User: Which surface of the target does this antibody Fv cover? The target is a Bacillus 3'-5' exonuclease, or possibly one domain of it.

Target sequence: MELFKGKVVCPMCHGNGLIFKAKIKNEETILYICDECDATWERDNAIRISNFIELSSVLKKSNSVYSDILNLGYDWYNE

Starting Fv: VH: DVQLVESGGGLVQPGGSRKLSCAASGFTSKVVGDHWVRQAPEKGLEWVAYISRKGKRKYYADTVKGRFTISRDNPKNTLFLQMTSLRSEDTAMYYCARSLRGDDVSHGGMEVWGAGTTVTVSS VL: DIQLTQSPASLAVSLGQRVTISCRASESVILLGYDSLQWYQQKPGQPPKLLIYAASNLESGVPARFSGSGSGTDFSLNIHPVEEDDIAMYFCQQHRGESYTFGGGTKLEIK

Predicted structure:
């Protein structure tokens, strides 16, 4: 996992996107989302090319839209 | 099937301004960023600028910082390079290029290229 | 910025021979655990074409006679056997952080 000023970079974007911690409104599930390409992970220790999921697929499964995503910040790795 | 077409080149005087466009055709969800790369006559390639897919990150070569601005209009699938304070050293073929999402490794390569548009800075 | 030095600047070889082009980086080009070092071919009058990404991965549609090797700071592009269609300029390129850099290029000709 590579960091830029303490923030996790996205491997799908070749290090040019940053991954923020998030949740869907009215749900307890935590997500880790690239702010450029929307690549999504469900665990903070599994940010790899081989195990991303599409944010659109996650939203469809939860019957949610993009505006339902709550951004919990970029500093989650050091917590 | 993705094609990039540059336009907006031409002759300009030193100190002048010019805006280049790059129209993309075809669709792919794999786009993660775009570039301008230039090549002076009989010279090598020089990377000029990068913009990320949503435009949150923009990077510039030191030779153009403060003079050039990269931007994009995603609804129109178009990339721009606004050039100001042009110098003779900026004379080159300008290519737009597209980086795609990594499918096995992270690499920062440029998979799709346009044919280029020429900017000539001359008195 | 990371500087990339290519050698030789030009060469001419006979058809069927092996060509090795060198690219040396002024510092490591490791990105997310991988070598962020690409190779491009540029034929006269054409835009560059990606050949190899991440030091050794062949781009789709590129002939198997092209290969890449090296890690960290020292990289090579190998062409064997050389064919007439390989007359071109060849460039290495790196990406780390907010920077992209090309090598100076190598011109390949056939004797």
């Amino acid at each position: 996992m590579e960091l830029f000023k303490g923030k996790v970079v996205c491997p799908m974007c070749h290090g040019n996107g940053l991954i923020f911690k998030a949740k869907i409104k009215n749900e307890e599930t935590i997500l880790y989302i690239c702010d450029e390409c929307d690549a999504t992970w469900e665990r903070d220790n599994a940010i790899r090319i081989s195990n991303f999921i599409e944010l659109s697929s996650v939203l469809k499964k939860s019957n949610s839209v993009y505006s339902d995503i709550l951004n919990l910040g970029y500093d989650w790795y050091n917590e | 099937d993705v094609q990039l077409v540059e336009s907006g080149g031409g002759l300009v005087q030193p100190g002048g301004s010019r805006k280049l466009s790059c129209a993309a055709s075809g669709f792919t969800s794999k786009v993660v960023g775009d570039h301008w790369v230039r090549q002076a006559p009989e010279k090598g390639l020089e990377w000029v600028a990068y913009i990320s897919r949503k435009g949150k990150r923009k990077y510039y070569a030191d030779t153009v910082k403060g003079r050039f601005t990269i931007s994009r209009d995603n609804p129109k699938n178009t990339l721009f390079l606004q050039m100001t304070s042009l110098r003779s050293e900026d004379t080159a073929m300008y290519y737009c290029a597209r980086s795609l999402r990594g499918d096995d490794v992270s690499h920062g390569g440029m998979e799709v290229w346009g044919a280029g548009t020429t900017v000539t800075v001359s008195s | 910025d990371i500087q990339l030095t290519q050698s030789p600047a030009s060469l001419a070889v006979s058809l069927g021979q092996r060509v090795t082009i060198s690219c040396r980086a002024s510092e490591s080009v490791i990105l997310l655990g991988y070598d962020s070092l690409q190779w491009y071919q540029q034929k006269p009058g054409q835009p560059p074409k990606l050949l190899i990404y991440a030091a050794s991965n062949l781009e789709s549609g590129v002939p198997a006679r092209f290969s890449g090797s090296g890690s960290g700071t020292d990289f090579s592009l190998n062409i064997h056997p050389v064919e007439e269609d390989d007359i071109a300029m060849y460039f290495c390129q790196q990406h780390r952080g907010e920077s992209y850099t090309f090598g100076g290029g190598t011109k390949l000709e056939i004797k």

Model: It covers mostly loops, including the target's stretch from Val9 to Leu18 and an acidic patch formed by Asp35, Glu36, Asp38 and Glu54. Both antibody chains gather around target His14 and Asn16, while basic heavy-chain residues face the acids. Numbering is sequential along each chain.

The structures are predicted, and every outcome comes from comparing computed interfaces, with nothing measured.

User: Taking the best design so far as the parent each time, what does heavy Tyr59→Leu/His107→Thr do?

Model: This candidate ranks lower than the parent. Heavy Tyr59, in CDR-H2, hydrogen-bonds to target Asn16, which leucine only grazes. In CDR-H3, threonine keeps the backbone hydrogen bond to target His14 but gives up the histidine's packing against it. Either loss could contribute.

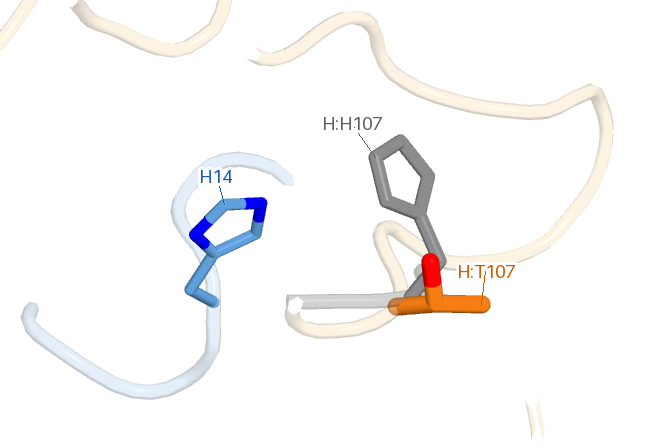
Heavy His107→Thr beside target His14, with the old side chain gray, the new one orange and the target blue. In every panel, a dashed line is a polar contact in that particular model; only those that persist from model to model count as bonds in the text.

User: How about heavy Tyr59→Arg/Asp103→Val?

Model: It underperforms in silico. Arginine does not reproduce the tyrosine's hydrogen bond to target Asn16, and light His95 loses its own bond to that residue. Heavy position 103, in CDR-H3, only brushes target Ile49 either way. Poorer engagement of Asn16 is a plausible cause, though the edits cannot be separated.

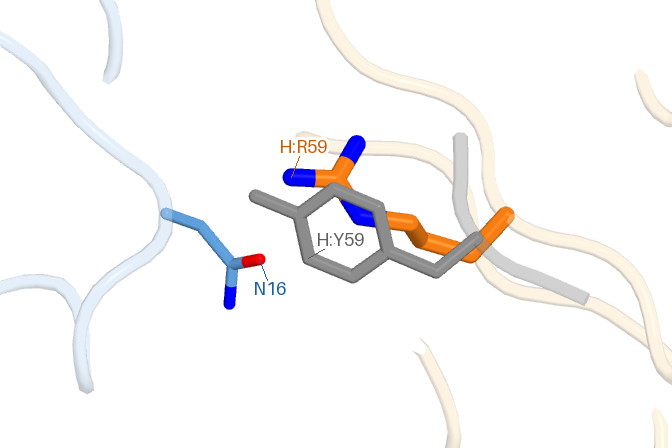
Heavy Tyr59→Arg beside target Asn16.

User: What happens with heavy Ser52→Asn/Ser106→Asp?

Model: The candidate ranks far lower. In the parent, heavy Ser52 in CDR-H2 hydrogen-bonds to target Glu36, and heavy Ser106 in CDR-H3 to the backbone of target Pro11. The edited Fv cannot be placed reliably, so its contacts are unknown. Larger side chains may fit poorly where a small hydroxyl serves.

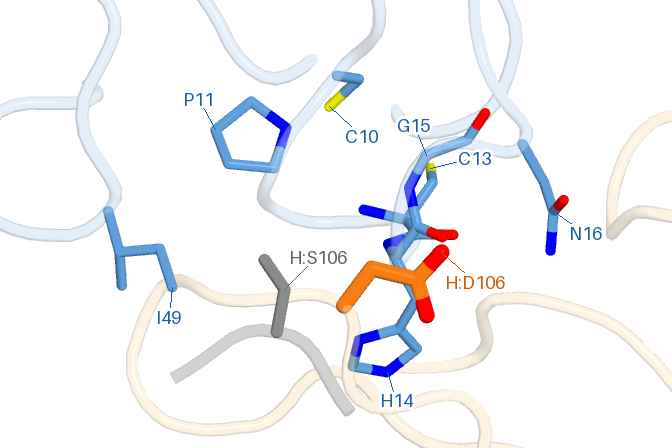
Heavy Ser106→Asp overlaid on the parent's pose, near target Pro11, His14 and Ile49.

User: And heavy Tyr59→Phe?

Model: It ranks about level with the parent, which stays in place. Removing the hydroxyl removes the hydrogen bond to target Asn16, so that bond appears dispensable. The ring may matter more, but the leucine and arginine candidates each carry another edit, which leaves this uncertain.

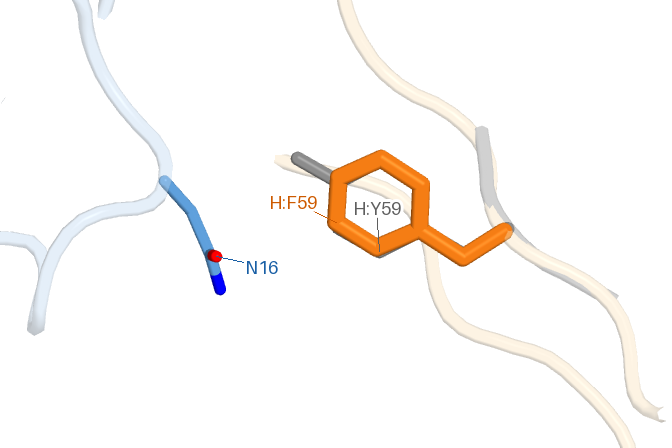
Heavy Tyr59→Phe next to target Asn16.

User: What comes of heavy Val32→Phe/Lys54→Gly/Gly102→Lys?

Model: Binding is predicted to be much weaker. The parent's heavy Val32, in CDR-H1, rests against target Cys13. Heavy Lys54 contacts target Glu36 and forms a salt bridge with Asp38, while heavy Gly102 shares a backbone hydrogen bond with target Met12. No dependable complex emerges for the candidate, so crowding and the loss of a positive charge are only possibilities.

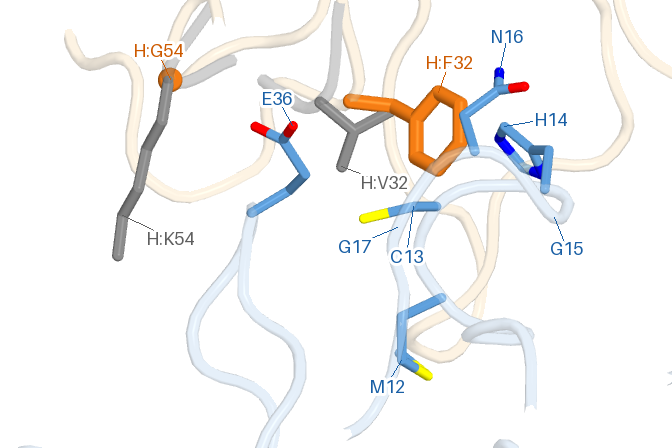
Heavy Val32→Phe/Lys54→Gly superimposed on the parent's pose, with target Met12 through Gly17 and Glu36.

User: How does heavy Val32→Ile/Gly102→Ile/Glu111→Asp fare?

Model: It underperforms badly in silico. The edits again alter the residues facing target Cys13 and Met12, while heavy Glu111 has no stable target contact in the parent. Branched isoleucine could strain a loop shaped around glycine, but the modelled placement is too uncertain to blame any single edit.

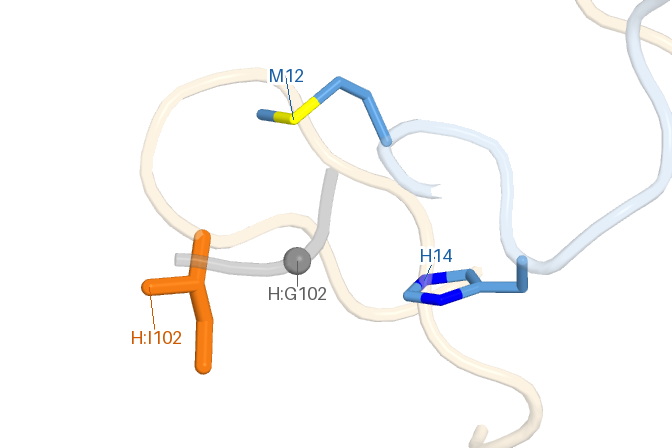
Heavy Gly102→Ile laid over the parent's pose, near target Met12 and His14.

User: What does light Gly97→Phe do?

Model: This candidate outperforms the parent in silico and takes its place. The glycine, in CDR-L3, hardly meets target Asn16, whereas phenylalanine lies against target Glu2 and Phe4. Nearby, light Arg96 gains a salt bridge with target Glu2, and packing against target His14 passes from light Leu31 to Leu32. The likely benefit is a side chain that extends the interface over the target's N-terminal segment.

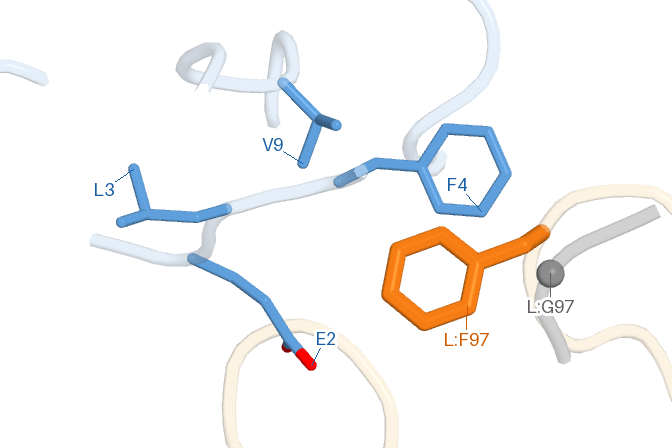
Light Gly97→Phe with target Glu2, Leu3, Phe4 and Val9.

User: What about light Leu32→Tyr/Ser36→Thr/Arg96→His?

Model: It is predicted to bind more tightly, and all three edits carry forward. Light Leu32, in CDR-L1, already touches target Glu2, Val9 and Pro11. Tyrosine keeps those contacts, reaches target Met1 and adds hydrogen bonds to the backbone of Glu2 and Val9, while light Leu31 resumes contact with target His14.

Light position 36 has no lasting contact before or after. Light His96 gives up the arginine's salt bridge, and light Glu98 gains one with target Lys5. Tyrosine's mix of ring and hydroxyl looks useful, but this candidate alone cannot assign the credit.

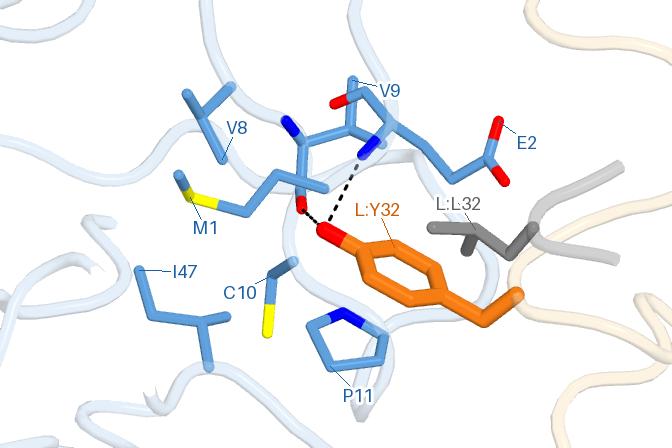
Light Leu32→Tyr among target Met1, Glu2, Val9 and Pro11.

User: And heavy Gly102→Arg with light Phe97→Arg?

Model: The pair ranks higher, making this the new parent. Light Arg97 still leans on target Phe4, as arginine's long, flat-ended side chain can, but loses target Val9. Heavy position 102 stays marginal, skimming target Met12 and Ile49 instead of Met12 and His14, so glycine is evidently not required there.

Elsewhere, heavy Tyr59 settles against target Asn16, heavy Asp103 meets target Phe52, and light Tyr100 gains a hydrogen bond to target His14. Heavy Leu100 and His107 lose their backbone bonds to that histidine. These mixed changes offer no clear explanation for the gain.

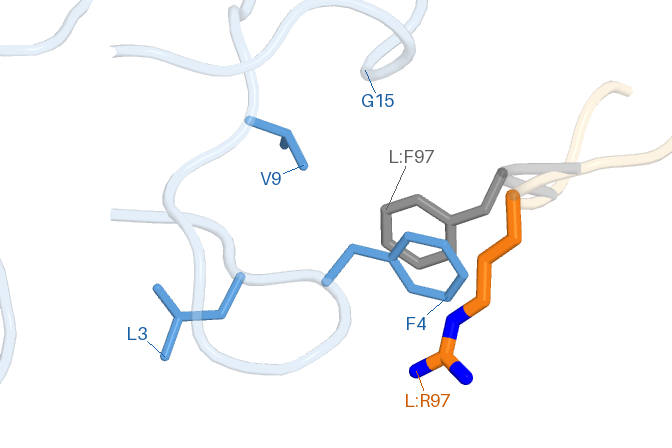
Light Phe97→Arg with target Leu3, Phe4, Val9 and Gly15.

User: What follows from heavy Lys30→Arg with light Tyr32→Leu/Glu98→Asp?

Model: The candidate ranks far below the parent. Light Leu32 still touches target Glu2, Val9 and Pro11, but lacks the tyrosine's hydrogen bonds and its contact with Met1. Shortening light Glu98 removes a contact with target Phe4, while heavy position 30 makes no consistent contact either way. The light-chain losses seem the likelier cause.

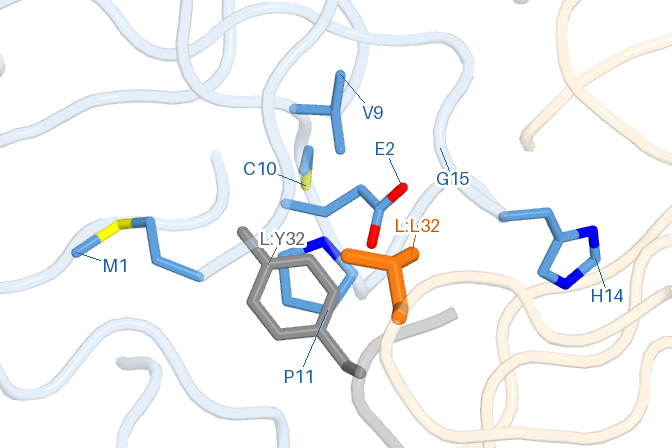
Light Tyr32→Leu near target Met1, Glu2, Val9 and Pro11.

User: How does heavy Ser52→Pro compare?

Model: It is predicted to bind far more weakly. Proline stays against target Glu36 but cannot donate the serine's hydrogen bond, and light His95 also loses its bond to target Asn16. With a single edit, the result points to this position, probably through the missing hydroxyl, though proline may also distort CDR-H2.

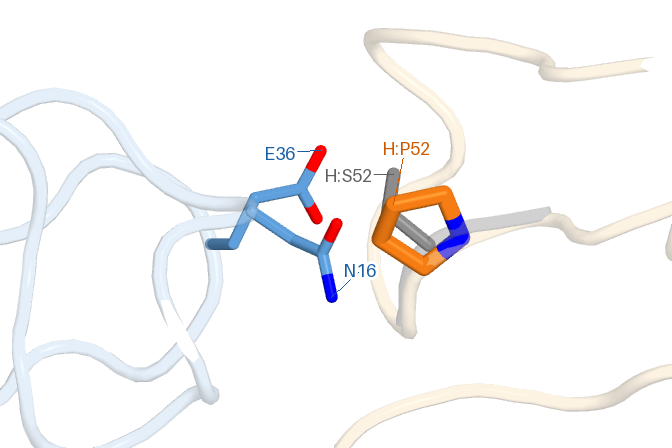
Heavy Ser52→Pro with target Asn16 and Glu36.

User: What about heavy Ser52→Lys with light Tyr100→Phe?

Model: It underperforms by a wide margin in silico. The edits remove hydroxyls from the serine that bonds to target Glu36 and the CDR-L3 tyrosine that bonds to target His14 and Asn16. Lysine's charge would seem to suit a glutamate, but it may be too long for this site. Without a trustworthy model of the complex, that remains conjecture.

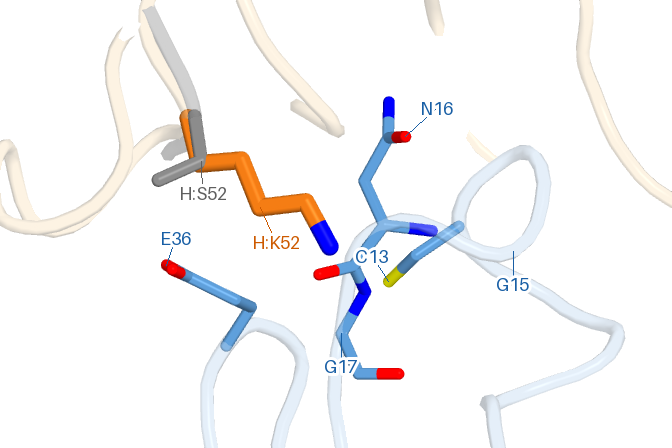
Heavy Ser52→Lys overlaid on the parent's pose, near target Asn16, Gly17 and Glu36.

User: What is the effect of heavy Arg57→Leu?

Model: The candidate ranks much lower. This CDR-H2 arginine lies along target Leu18 and forms salt bridges with Asp35 and Glu36. Leucine touches target Asn16 and Glu36 instead, with no charge to offer. Nonpolar contact appears to be a poor substitute for charge pairing at this acidic patch.

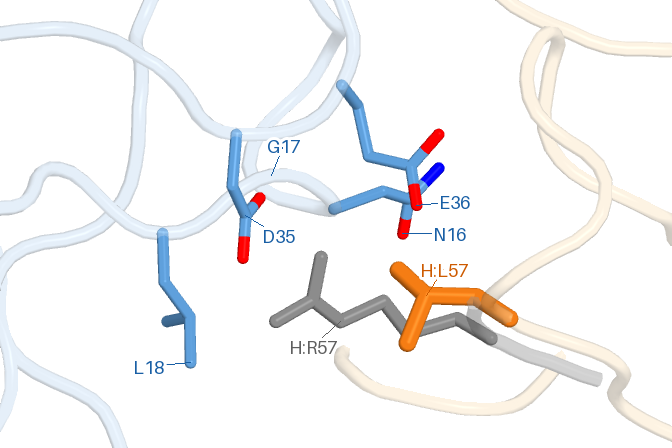
Heavy Arg57→Leu with target Asn16, Leu18, Asp35 and Glu36.

User: And light Tyr32→Leu by itself?

Model: Predicted binding is much weaker. Leucine retains its own backbone hydrogen bond to target Glu2 and much of the packing, but loses target Met1 and the bonds to the backbone of Glu2 and Val9. Neighbouring light Leu31 also lets go of target His14 and Gly15. A new salt bridge from light Arg97 to target Glu2 does not compensate. This isolates the tyrosine as important in the parent, probably because it combines packing with hydrogen bonding.

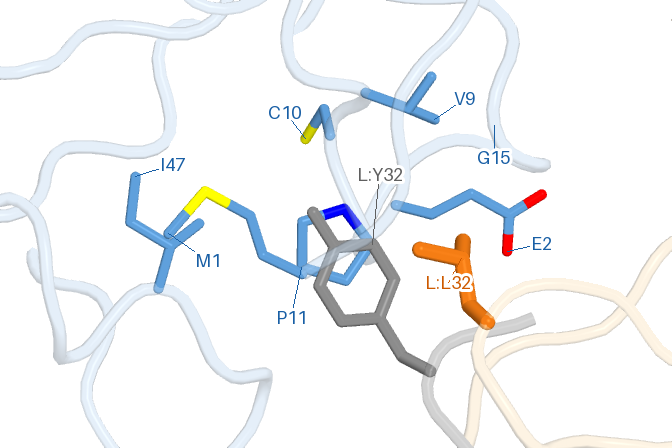
Light Tyr32→Leu beside target Met1, Glu2, Val9 and Gly15.

User: How does heavy Arg57→Asp/Asp104→Asn/Gly109→Pro do?

Model: It falls far below the parent in the ranking. Aspartate puts a negative charge where arginine pairs with target Asp35 and Glu36, so repulsion is plausible. In the parent, heavy Asp104 only grazes target Ile49 and heavy Gly109 only grazes target His14, though proline could reshape CDR-H3. The candidate's position on the target is unresolved, so no new contacts can be read.

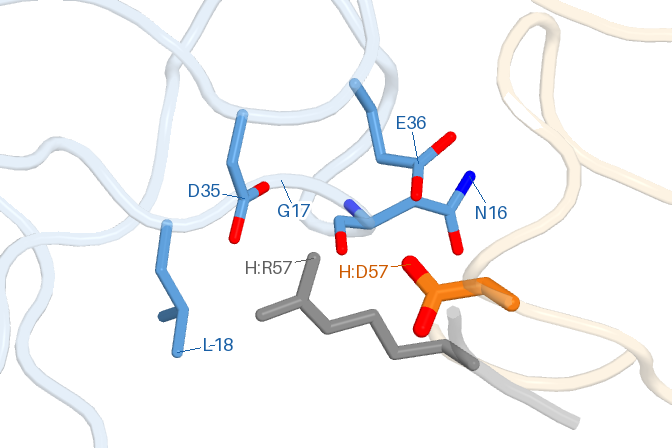
Heavy Arg57→Asp superimposed on the parent's pose, near target Leu18, Asp35 and Glu36.

User: What does heavy Gly55→Arg/Ser99→Tyr do?

Model: It underperforms heavily in silico. In the parent, heavy Gly55 has only glancing contact with target Glu36, as heavy Ser99 does with target His14. The candidate docks differently, with the arginine finding no steady partner and the tyrosine just brushing target Asn16 and Glu36. The added bulk may be incompatible with the parent's arrangement.

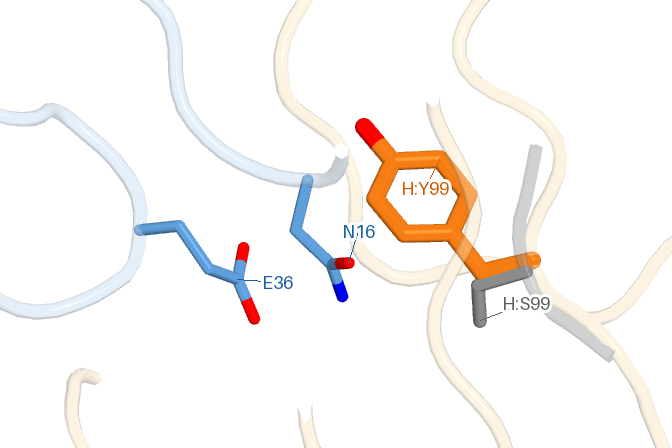
Heavy Ser99→Tyr near target Asn16 and Glu36, with the parent laid onto the new pose.

User: Which design is best overall?

Model: It is the one carrying heavy Gly102→Arg and light Leu32→Tyr/Ser36→Thr/Arg96→His/Gly97→Arg. It ranks far higher than the starting Fv, and its interface is predicted with confidence.

Its sequence: VH: DVQLVESGGGLVQPGGSRKLSCAASGFTSKVVGDHWVRQAPEKGLEWVAYISRKGKRKYYADTVKGRFTISRDNPKNTLFLQMTSLRSEDTAMYYCARSLRRDDVSHGGMEVWGAGTTVTVSS VL: DIQLTQSPASLAVSLGQRVTISCRASESVILYGYDTLQWYQQKPGQPPKLLIYAASNLESGVPARFSGSGSGTDFSLNIHPVEEDDIAMYFCQQHHRESYTFGGGTKLEIK

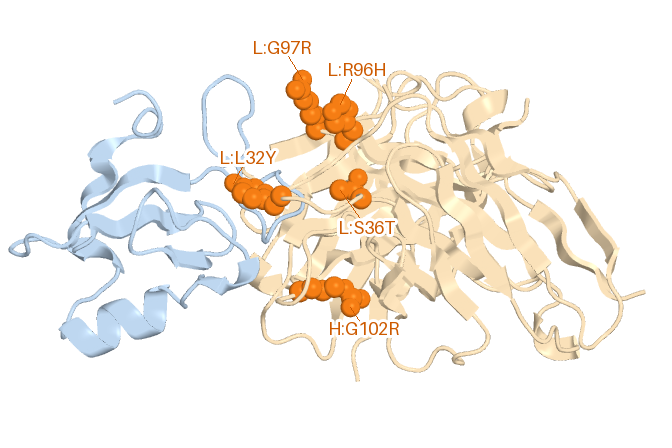
The whole final complex, with the target pale blue, the binder pale orange and side chains that differ from the start as orange spheres.

User: What does this target want from a binder?

Model: At the acidic patch, the predictions favor a positive side chain at heavy 57 and a small hydrogen-bond donor at heavy 52. Against the target's N-terminal segment, they favor tyrosine at light 32 and a side chain at light 97 long enough to reach target Phe4. Single edits support the importance of all four positions.

The modelled interface also relies on heavy Lys54 and Arg101 pairing with target Asp38 and Glu54, and on the polar rings of heavy Tyr50 and His107 and light His95 and Tyr100 around target His14 and Asn16, although their individual worth is untested. Heavy 59 accepts tyrosine or phenylalanine.

The predictions argue against removing the charge at heavy 57, replacing heavy Ser52 or returning light 32 to leucine. Extra bulk at heavy 32, 55 or 99 also looks risky, though that evidence comes only from combined edits.